A lone phenylalanine sits on a strand of this target, just ahead of the tail that ends in two glycines. The protein is the molybdopterin synthase sulfur carrier subunit from an unclassified Spirochaetota bacterium, and the binder is a nanobody, numbered sequentially along its chain.

Target: MNDSAAGAAGAGLSVSVRYLSAVREQAGKRRDEVRLPSGSTLAAAAEWIRSNRGIEVPGPALMSTLNGHGWAQLPEGTATVLRDGDEIALFPLLSGG

Starting nanobody: QVQLVESGGGLVQAGGSLRLSCAASGRYFEIDIMGWFRQAPGKERDIVAAIVLIDGFPYYADSVKGRFTISRDNAKNTVYLQMNSLKPEDTAVYYCNAEYHEDDSDTPGTSWGQGTQVTVSS

Folding the sequences together gives this model.
Amino acid sequence: MNDSAAGAAGAGLSVSVRYLSAVREQAGKRRDEVRLPSGSTLAAAAEWIRSNRGIEVPGPALMSTLNGHGWAQLPEGTATVLRDGDEIALFPLLSGG
Amino acid sequence: QVQLVESGGGLVQAGGSLRLSCAASGRYFEIDIMGWFRQAPGKERDIVAAIVLIDGFPYYADSVKGRFTISRDNAKNTVYLQMNSLKPEDTAVYYCNAEYHEDDSDTPGTSWGQGTQVTVSS
């Protein structure tokens, strides 16, 4: 019974989702640790967030980042393949224009 | 509550540069976003730039992209706005803004500075 071996048998990858400012109020919590199958894309994280927190992402009312980069600026968009330890931040739309 | 103090405004010729600073202090659990808004006489207050403090993601209004840079110094709880290639149209009072959580509550608070004047002469 070796606890160090148990970490290798997980669900594939883990993504941290942080809810900032008014989005935190919508989510009802500061962050989630989301476990996804190996090979999952950002789209899978988006679906998890919609299904579990009722937050539409991407969406007209908020901004989203992956490791400090806006989702709209990612070359593969939501088809971007996630890595274990990736961080997502969600926060209110910062510009009216 | 968060208190915000701006500095660095002034009079500059078109094509010149200014650097604005905004220092945050007071009682808070976490500041999520800091940014700069500006208001010219007779106009609405508009966003200029903002930065997400946890990951450094910057946002810029289209009118300032490529000319202005927002940055942070988390050790000093300070954000900066480097304003290059200034135009007369950039003339305004610049306000620092913060969205924060004062305690463990999920409801955010908002604070504004008193503003610093930037005047760009032709």
């Amino acid at each position: 019974m070796n606890d160090s071996a148990a970490g290798a048998a997980g669900a594939g990858l883990s993504v941290s989702v942080r809810y900032l400012s008014a989005v935190r109020e919508q989510a009802g919590k500061r962050r989630d640790e989301v476990r996804l199958p190996s090979g999952s894309t950002l789209a899978a994280a988006a679906e998890w967030i919609r299904s579990n927190r009722g937050i539409e992402v991407p969406g007209p009312a908020l901004m989203s980042t992956l490791n400090g980069h806006g989702w709209a600026q990612l070359p593969e968009g939501t088809a971007t393949v996630l890595r274990d330890g990736d961080e997502i931040a969600l926060f209110p739309l910062l510009s009216g224009g | 509550q968060v208190q915000l103090v701006e500095s660095g405004g002034g009079l500059v010729q078109a094509g010149g540069s200014l650097r604005l600073s905004c220092a945050a202090s007071g009682r808070y659990f976490e500041i999520d976003i800091m940014g700069w808004f500006r208001q010219a006489p007779g106009k609405e207050r508009d966003i200029v730039a903002a930065i997400v403090l946890i990951d450094g993601f910057p946002y810029y209004a289209d009118s300032v992209k490529g000319r202005f840079t927002i940055s942070r110094d988390n050790a000093k709880n300070t954000v900066y706005l480097q304003m290059n290639s200034l135009k007369p149209e950039d003339t305004a009072v610049y306000y620092c803004n913060a969205e924060y959580h004062e305690d463990d509550s999920d409801t955010p608070g908002t604070s504004w500075g008193q503003g610093t004047q930037v005047t760009v002469s032709s």

All structures here are computed, and so is every verdict on whether an edit helps binding. Each round starts from the best design so far, and all edits are to the nanobody.

Q: Ile54 in CDR2 rests against the target's Arg18. What does I54D do?

A: It is predicted to be strongly deleterious and is dropped. No reliable binding pose emerges. Aspartate might seem a natural partner for arginine, but the contact may depend on isoleucine's nonpolar bulk.

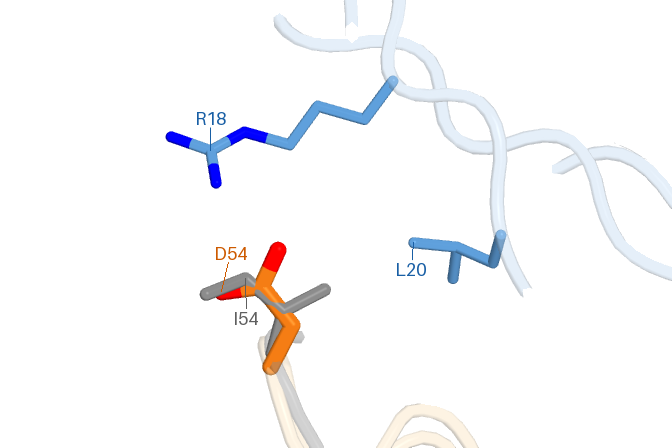
I54D overlaid on the earlier pose by target Arg18 and Leu20, with the old side chain gray, the new one orange and target residues blue. The close-ups each come from a single predicted structure, whose polar contacts are dashed; only those that persist from model to model count as bonds in the text.

Q: Asp106 in CDR3 forms a salt bridge with target Arg24 and a backbone hydrogen bond with Glu25. How does D106L fare?

A: The edit is predicted to be beneficial and is kept. Leucine lies against target Arg24, Glu25, Gly28 and Lys29, while the binder's Asp32 gains a salt bridge to Arg24. Broader packing, and one less negative charge near Glu25, probably explain the gain.

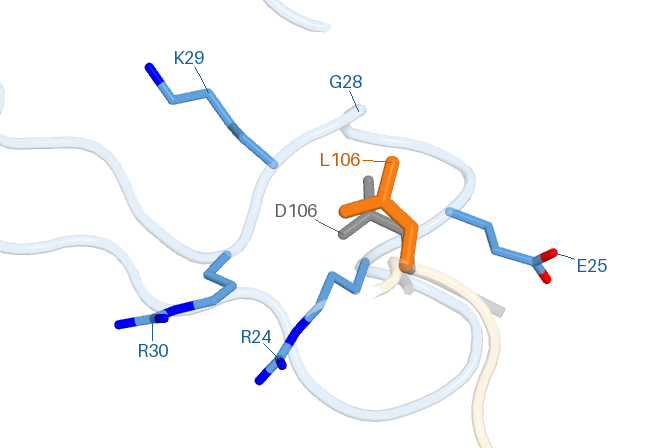
D106L beside target Arg24, Glu25, Gly28 and Lys29.

Q: Asp32 in CDR1 touches target Leu20, hydrogen-bonds to the Ser21 backbone and pairs with Arg24. What follows from D32E?

A: The prediction is deleterious, so Asp32 stays. Glutamate keeps those contacts, but the binder's Phe29, Ile54 and Thr107 each lose one. The extra length may nudge the loops out of place.

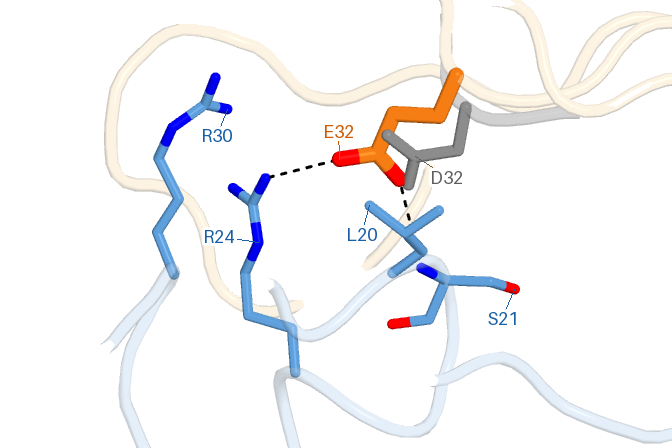
D32E beside target Leu20, Ser21 and Arg24.

Q: Phe57 in CDR2 covers target Met63, Thr65, Gly70 and Phe91. What about F57Y?

A: This is predicted to be neutral and is not adopted. Tyrosine covers the same residues, and its hydroxyl appears to add little.

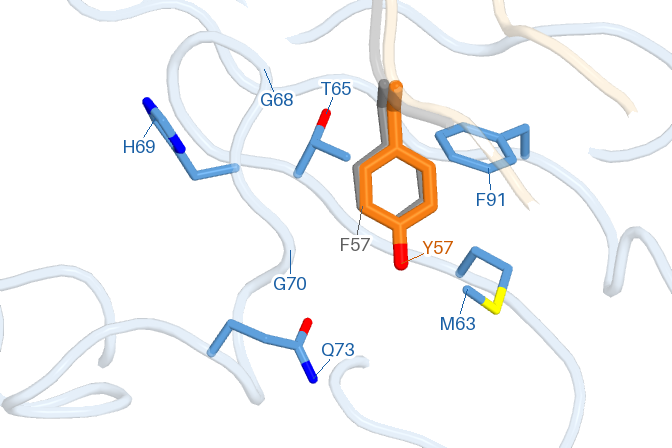
F57Y among target Met63, Thr65, Gly70 and Phe91.

Q: Ile33 in CDR1 contacts target Phe91 and Leu94. In CDR3, Asp104 grazes Arg30, and Leu106 lies along Arg24 to Lys29. What do I33V, D104Y and L106F do together?

A: They are predicted to be strongly deleterious, and all are discarded. The complex has no dependable pose. Added aromatic bulk or reduced packing at position 33 could be responsible.

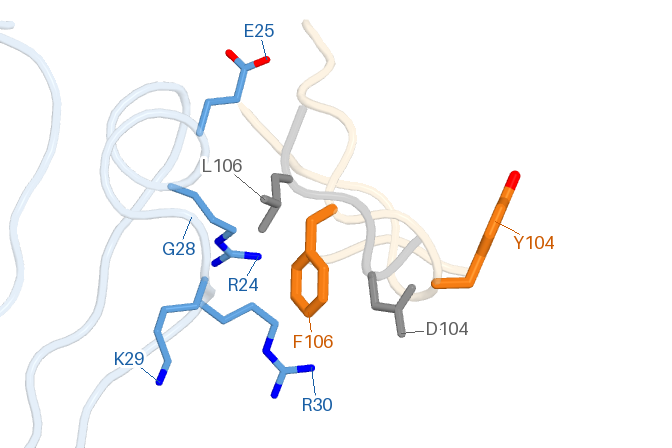
L106F and D104Y overlaid on the earlier pose by target Arg24, Lys29 and Arg30.

Q: In CDR3, Ser105 brushes target Arg24, and Pro108 sits on Ser21, Ala22 and Glu25. How do S105T and P108R fare?

A: A strongly deleterious prediction rules the pair out. Thr105 remains peripheral, Arg108 misses Glu25, and the binder's Thr107 loses its hold on Glu25 too. Proline's rigidity may have been positioning the loop, though neither edit is tested alone.

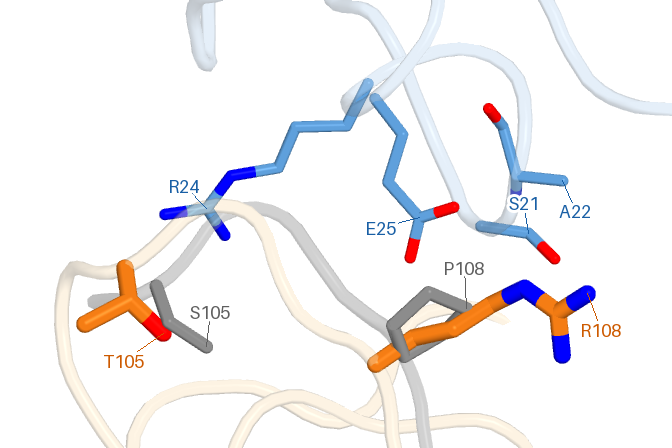
P108R and S105T near target Ser21, Ala22, Arg24 and Glu25.

Q: Ile54 touches target Arg18, and Leu106 touches Arg24, Glu25, Gly28 and Lys29. What comes of I54D with L106R?

A: The combination is predicted to be strongly deleterious and is set aside. No convincing pose is found. I54D does this alone, so little can be learned about Arg106.

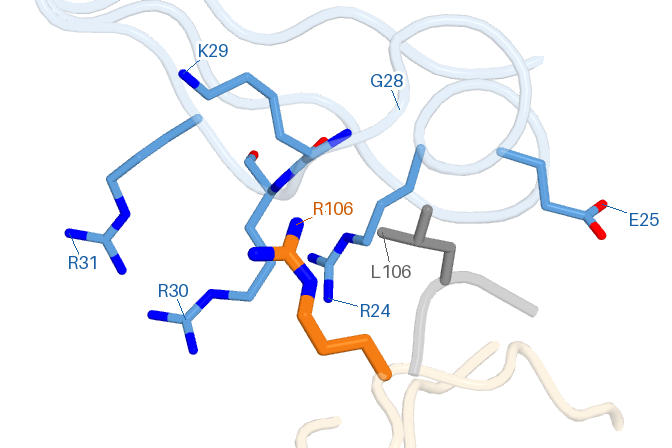
L106R overlaid on the earlier pose by target Arg24, Glu25 and Lys29.

Q: Tyr59 in CDR2 leans on target Leu94 and Ser95, while Thr107 in CDR3 hydrogen-bonds to Glu25. What do Y59S and T107I bring?

A: Their predicted effect is strongly deleterious, and neither is kept. Ser59 only skims Met63, and Ile107 hardly reaches Glu25. Losing the ring, the hydrogen bond or both probably accounts for it.

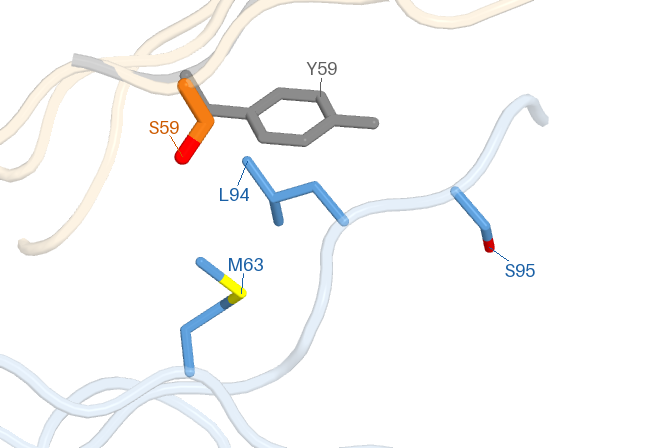
Y59S near target Met63, Leu94 and Ser95.

Q: Asp55 in CDR2 hydrogen-bonds to target Thr65 and touches Gly68, and Glu99 in CDR3 hydrogen-bonds to Ser21. What happens with D55N and E99I?

A: Together they are predicted to be beneficial, and both carry forward. Asn55 keeps the same contacts without the charge. Ile99 makes little contact, but the binder's His101 now bonds to the Ser21 backbone. Some packing is lost elsewhere, and the contacts do not clearly explain the gain.

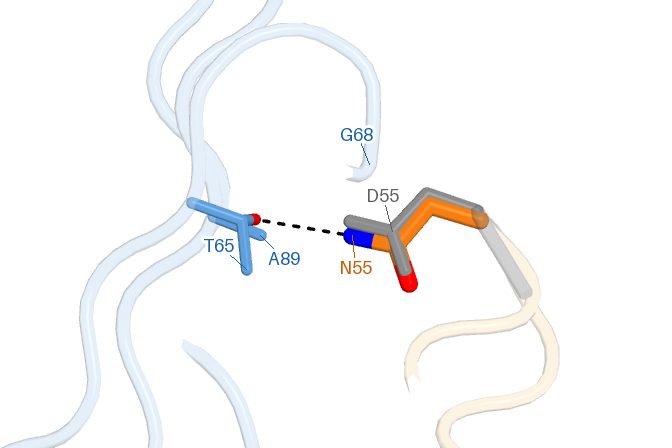
D55N beside target Thr65 and Gly68.

Q: Val52 in CDR2 presses on target Phe91. What does V52A do?

A: It is predicted to be strongly deleterious, so valine stays. No trustworthy pose remains. With these neighbours, removing two methyl groups may leave too little against the ring.

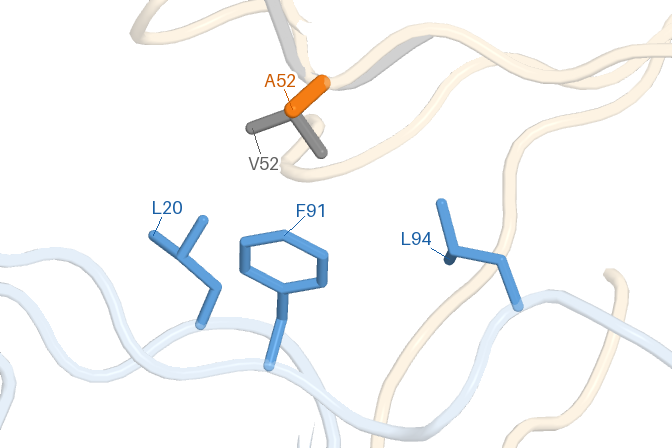
V52A overlaid on the earlier pose by target Leu20, Phe91 and Leu94.

Q: Ile33 now touches only target Leu94, and Val52 meets Phe91. How do I33L and V52A fare as a pair?

A: Again the prediction is strongly deleterious, and the pair is dropped. The pose is still uncertain, so leucine alone does not seem to make up for the smaller residue at 52.

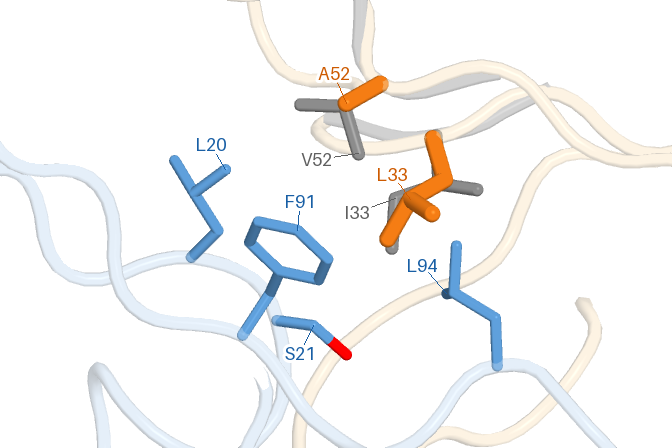
I33L and V52A overlaid on the earlier pose by target Ser21, Phe91 and Leu94.

Q: Ile33 contacts target Leu94, Val52 contacts Phe91, and Ile99 grazes Ser21. What about I33L, V52A and I99E?

A: The trio is predicted to be beneficial and becomes the best design so far. Leu33 reaches target Ser21, Phe91, Pro92 and Leu94, and Ala52 still meets Phe91. Glu99 hydrogen-bonds to Ser21 and Ser95, and the framework's Phe37 now meets the target's tail.

Only position 99 differs from the previous variant, so glutamate makes the difference in this setting, probably by anchoring the tail. Yet it was removed in an earlier winning pair, a reminder that a residue's value can depend on its neighbours.

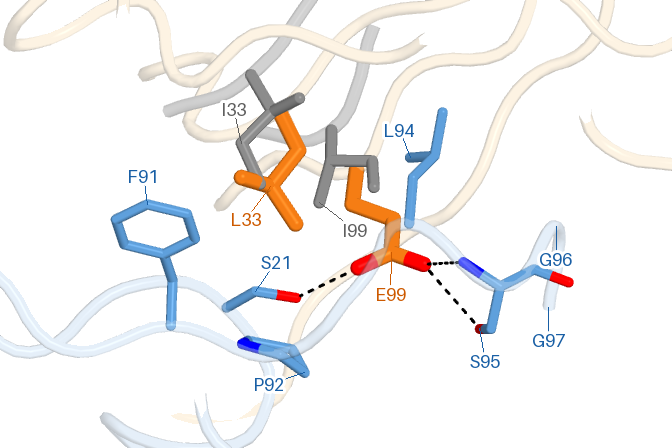
I33L and I99E among target Ser21, Phe91, Pro92, Leu94 and Ser95.

Q: In CDR3, Glu99 bonds to target Ser21 and Ser95, Leu106 lies along Arg24 to Lys29, and Thr110 touches Gly96 and Gly97. What do E99L, L106R and T110N do?

A: The set is predicted to be strongly deleterious and is discarded. Leu99 touches Leu94 but loses the hydrogen bonds, and Asn110 finds no steady partner. Arg106 bonds to the Gly28 backbone but leaves Lys29. A looser grip on the tail is one plausible cause.

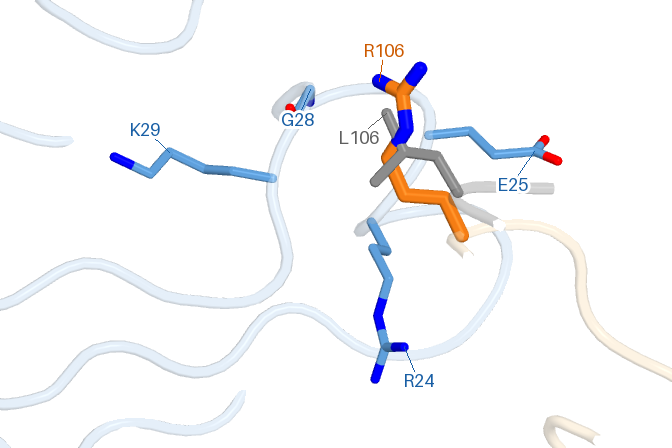
L106R beside target Arg24, Glu25, Gly28 and Lys29.

Q: Glu30 in CDR1 forms salt bridges with target Arg18, Arg24 and Arg30. Leu33 spans Ser21 and the start of the tail, and Thr107 bonds to Glu25. How do E30V, L33M and T107K fare?

A: With a strongly deleterious prediction, none is kept. Val30 has no stable contact, Met33 misses Ser21, and Lys107 touches Glu25 without bonding to it. The lost salt bridges are a likely cause, though not isolated.

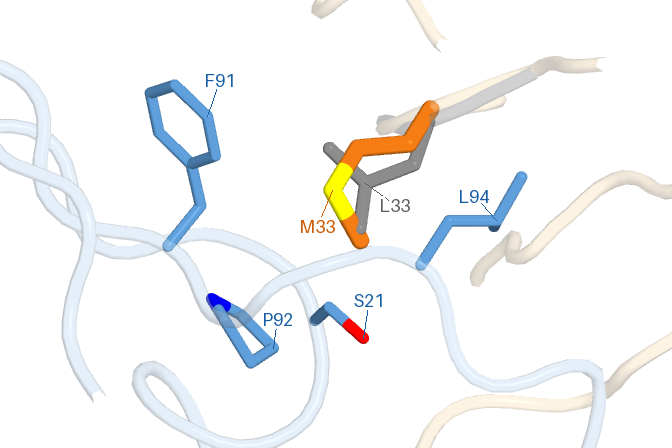
L33M among target Ser21, Phe91, Pro92 and Leu94.

Q: Tyr59 now rests on target Met63 and Leu93. What does Y59L do?

A: The edit is predicted to be strongly deleterious, and tyrosine stays. Leucine touches Met63 and Phe91 but not Leu93, and the binder's Ile47 and Asn97 lose tail contacts. The broad ring probably helps seat the tail.

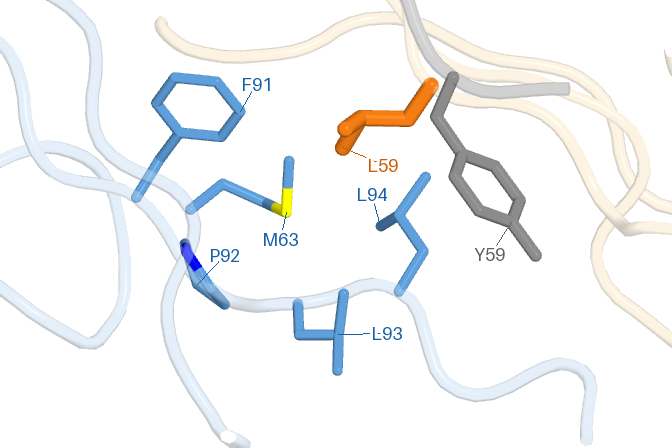
Y59L near target Met63, Phe91 and Leu93.

Q: Asp32 engages target Leu20, Ser21 and Arg24, and Thr110 lies on Gly96 and Gly97. What results from D32E with T110V?

A: The pair is predicted to be deleterious and is dropped. Val110 keeps both glycine contacts, but Glu32 loses packing on Ser21, and the binder's Glu30 loses its bridge to Arg18. This fits the earlier result for D32E alone.

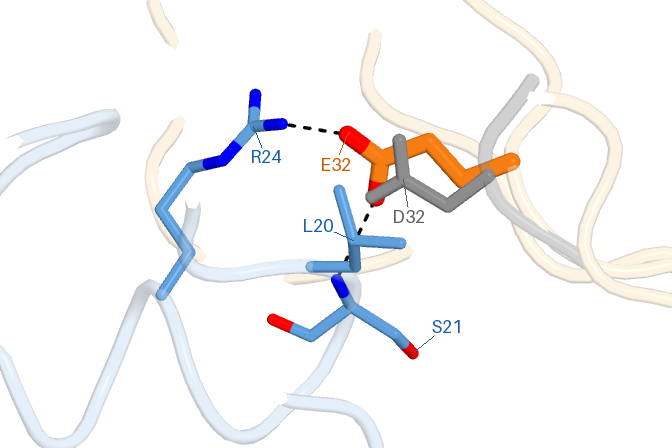
D32E beside target Leu20, Ser21 and Arg24.

The best design overall comes from round 12 and differs from the start by I33L, V52A, D55N and D106L. It is predicted to bind far better, with a confidently modelled interface.

Final nanobody: QVQLVESGGGLVQAGGSLRLSCAASGRYFEIDLMGWFRQAPGKERDIVAAIALINGFPYYADSVKGRFTISRDNAKNTVYLQMNSLKPEDTAVYYCNAEYHEDDSLTPGTSWGQGTQVTVSS

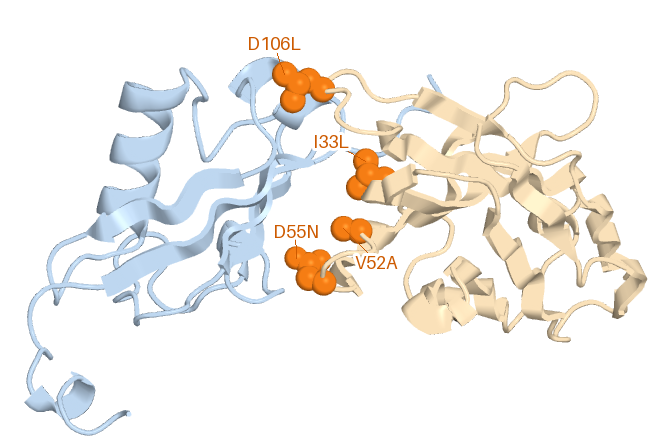
The final complex, with the target pale blue, the binder pale orange and side chains that differ from the start as orange spheres.

The predictions favor nonpolar cover for the target's Phe91 and neighbouring tail: binder Leu33, an aromatic ring at 57 and Tyr59. Ala52 is favored only alongside Leu33 and Glu99, which bonds to target Ser21 and Ser95. For the target's arginines, they favor acidic Glu30 and the short Asp32, with nonpolar Ile54 against Arg18 and Leu106 beside Arg24. The preferred design also keeps hydrogen bonds from binder Asn55 to Thr65 and from Thr107 to Glu25, with Pro108 next door.

They argue against aspartate at 54, glutamate at 32 and smaller side chains at 59, and against pairing Ala52 with Ile99.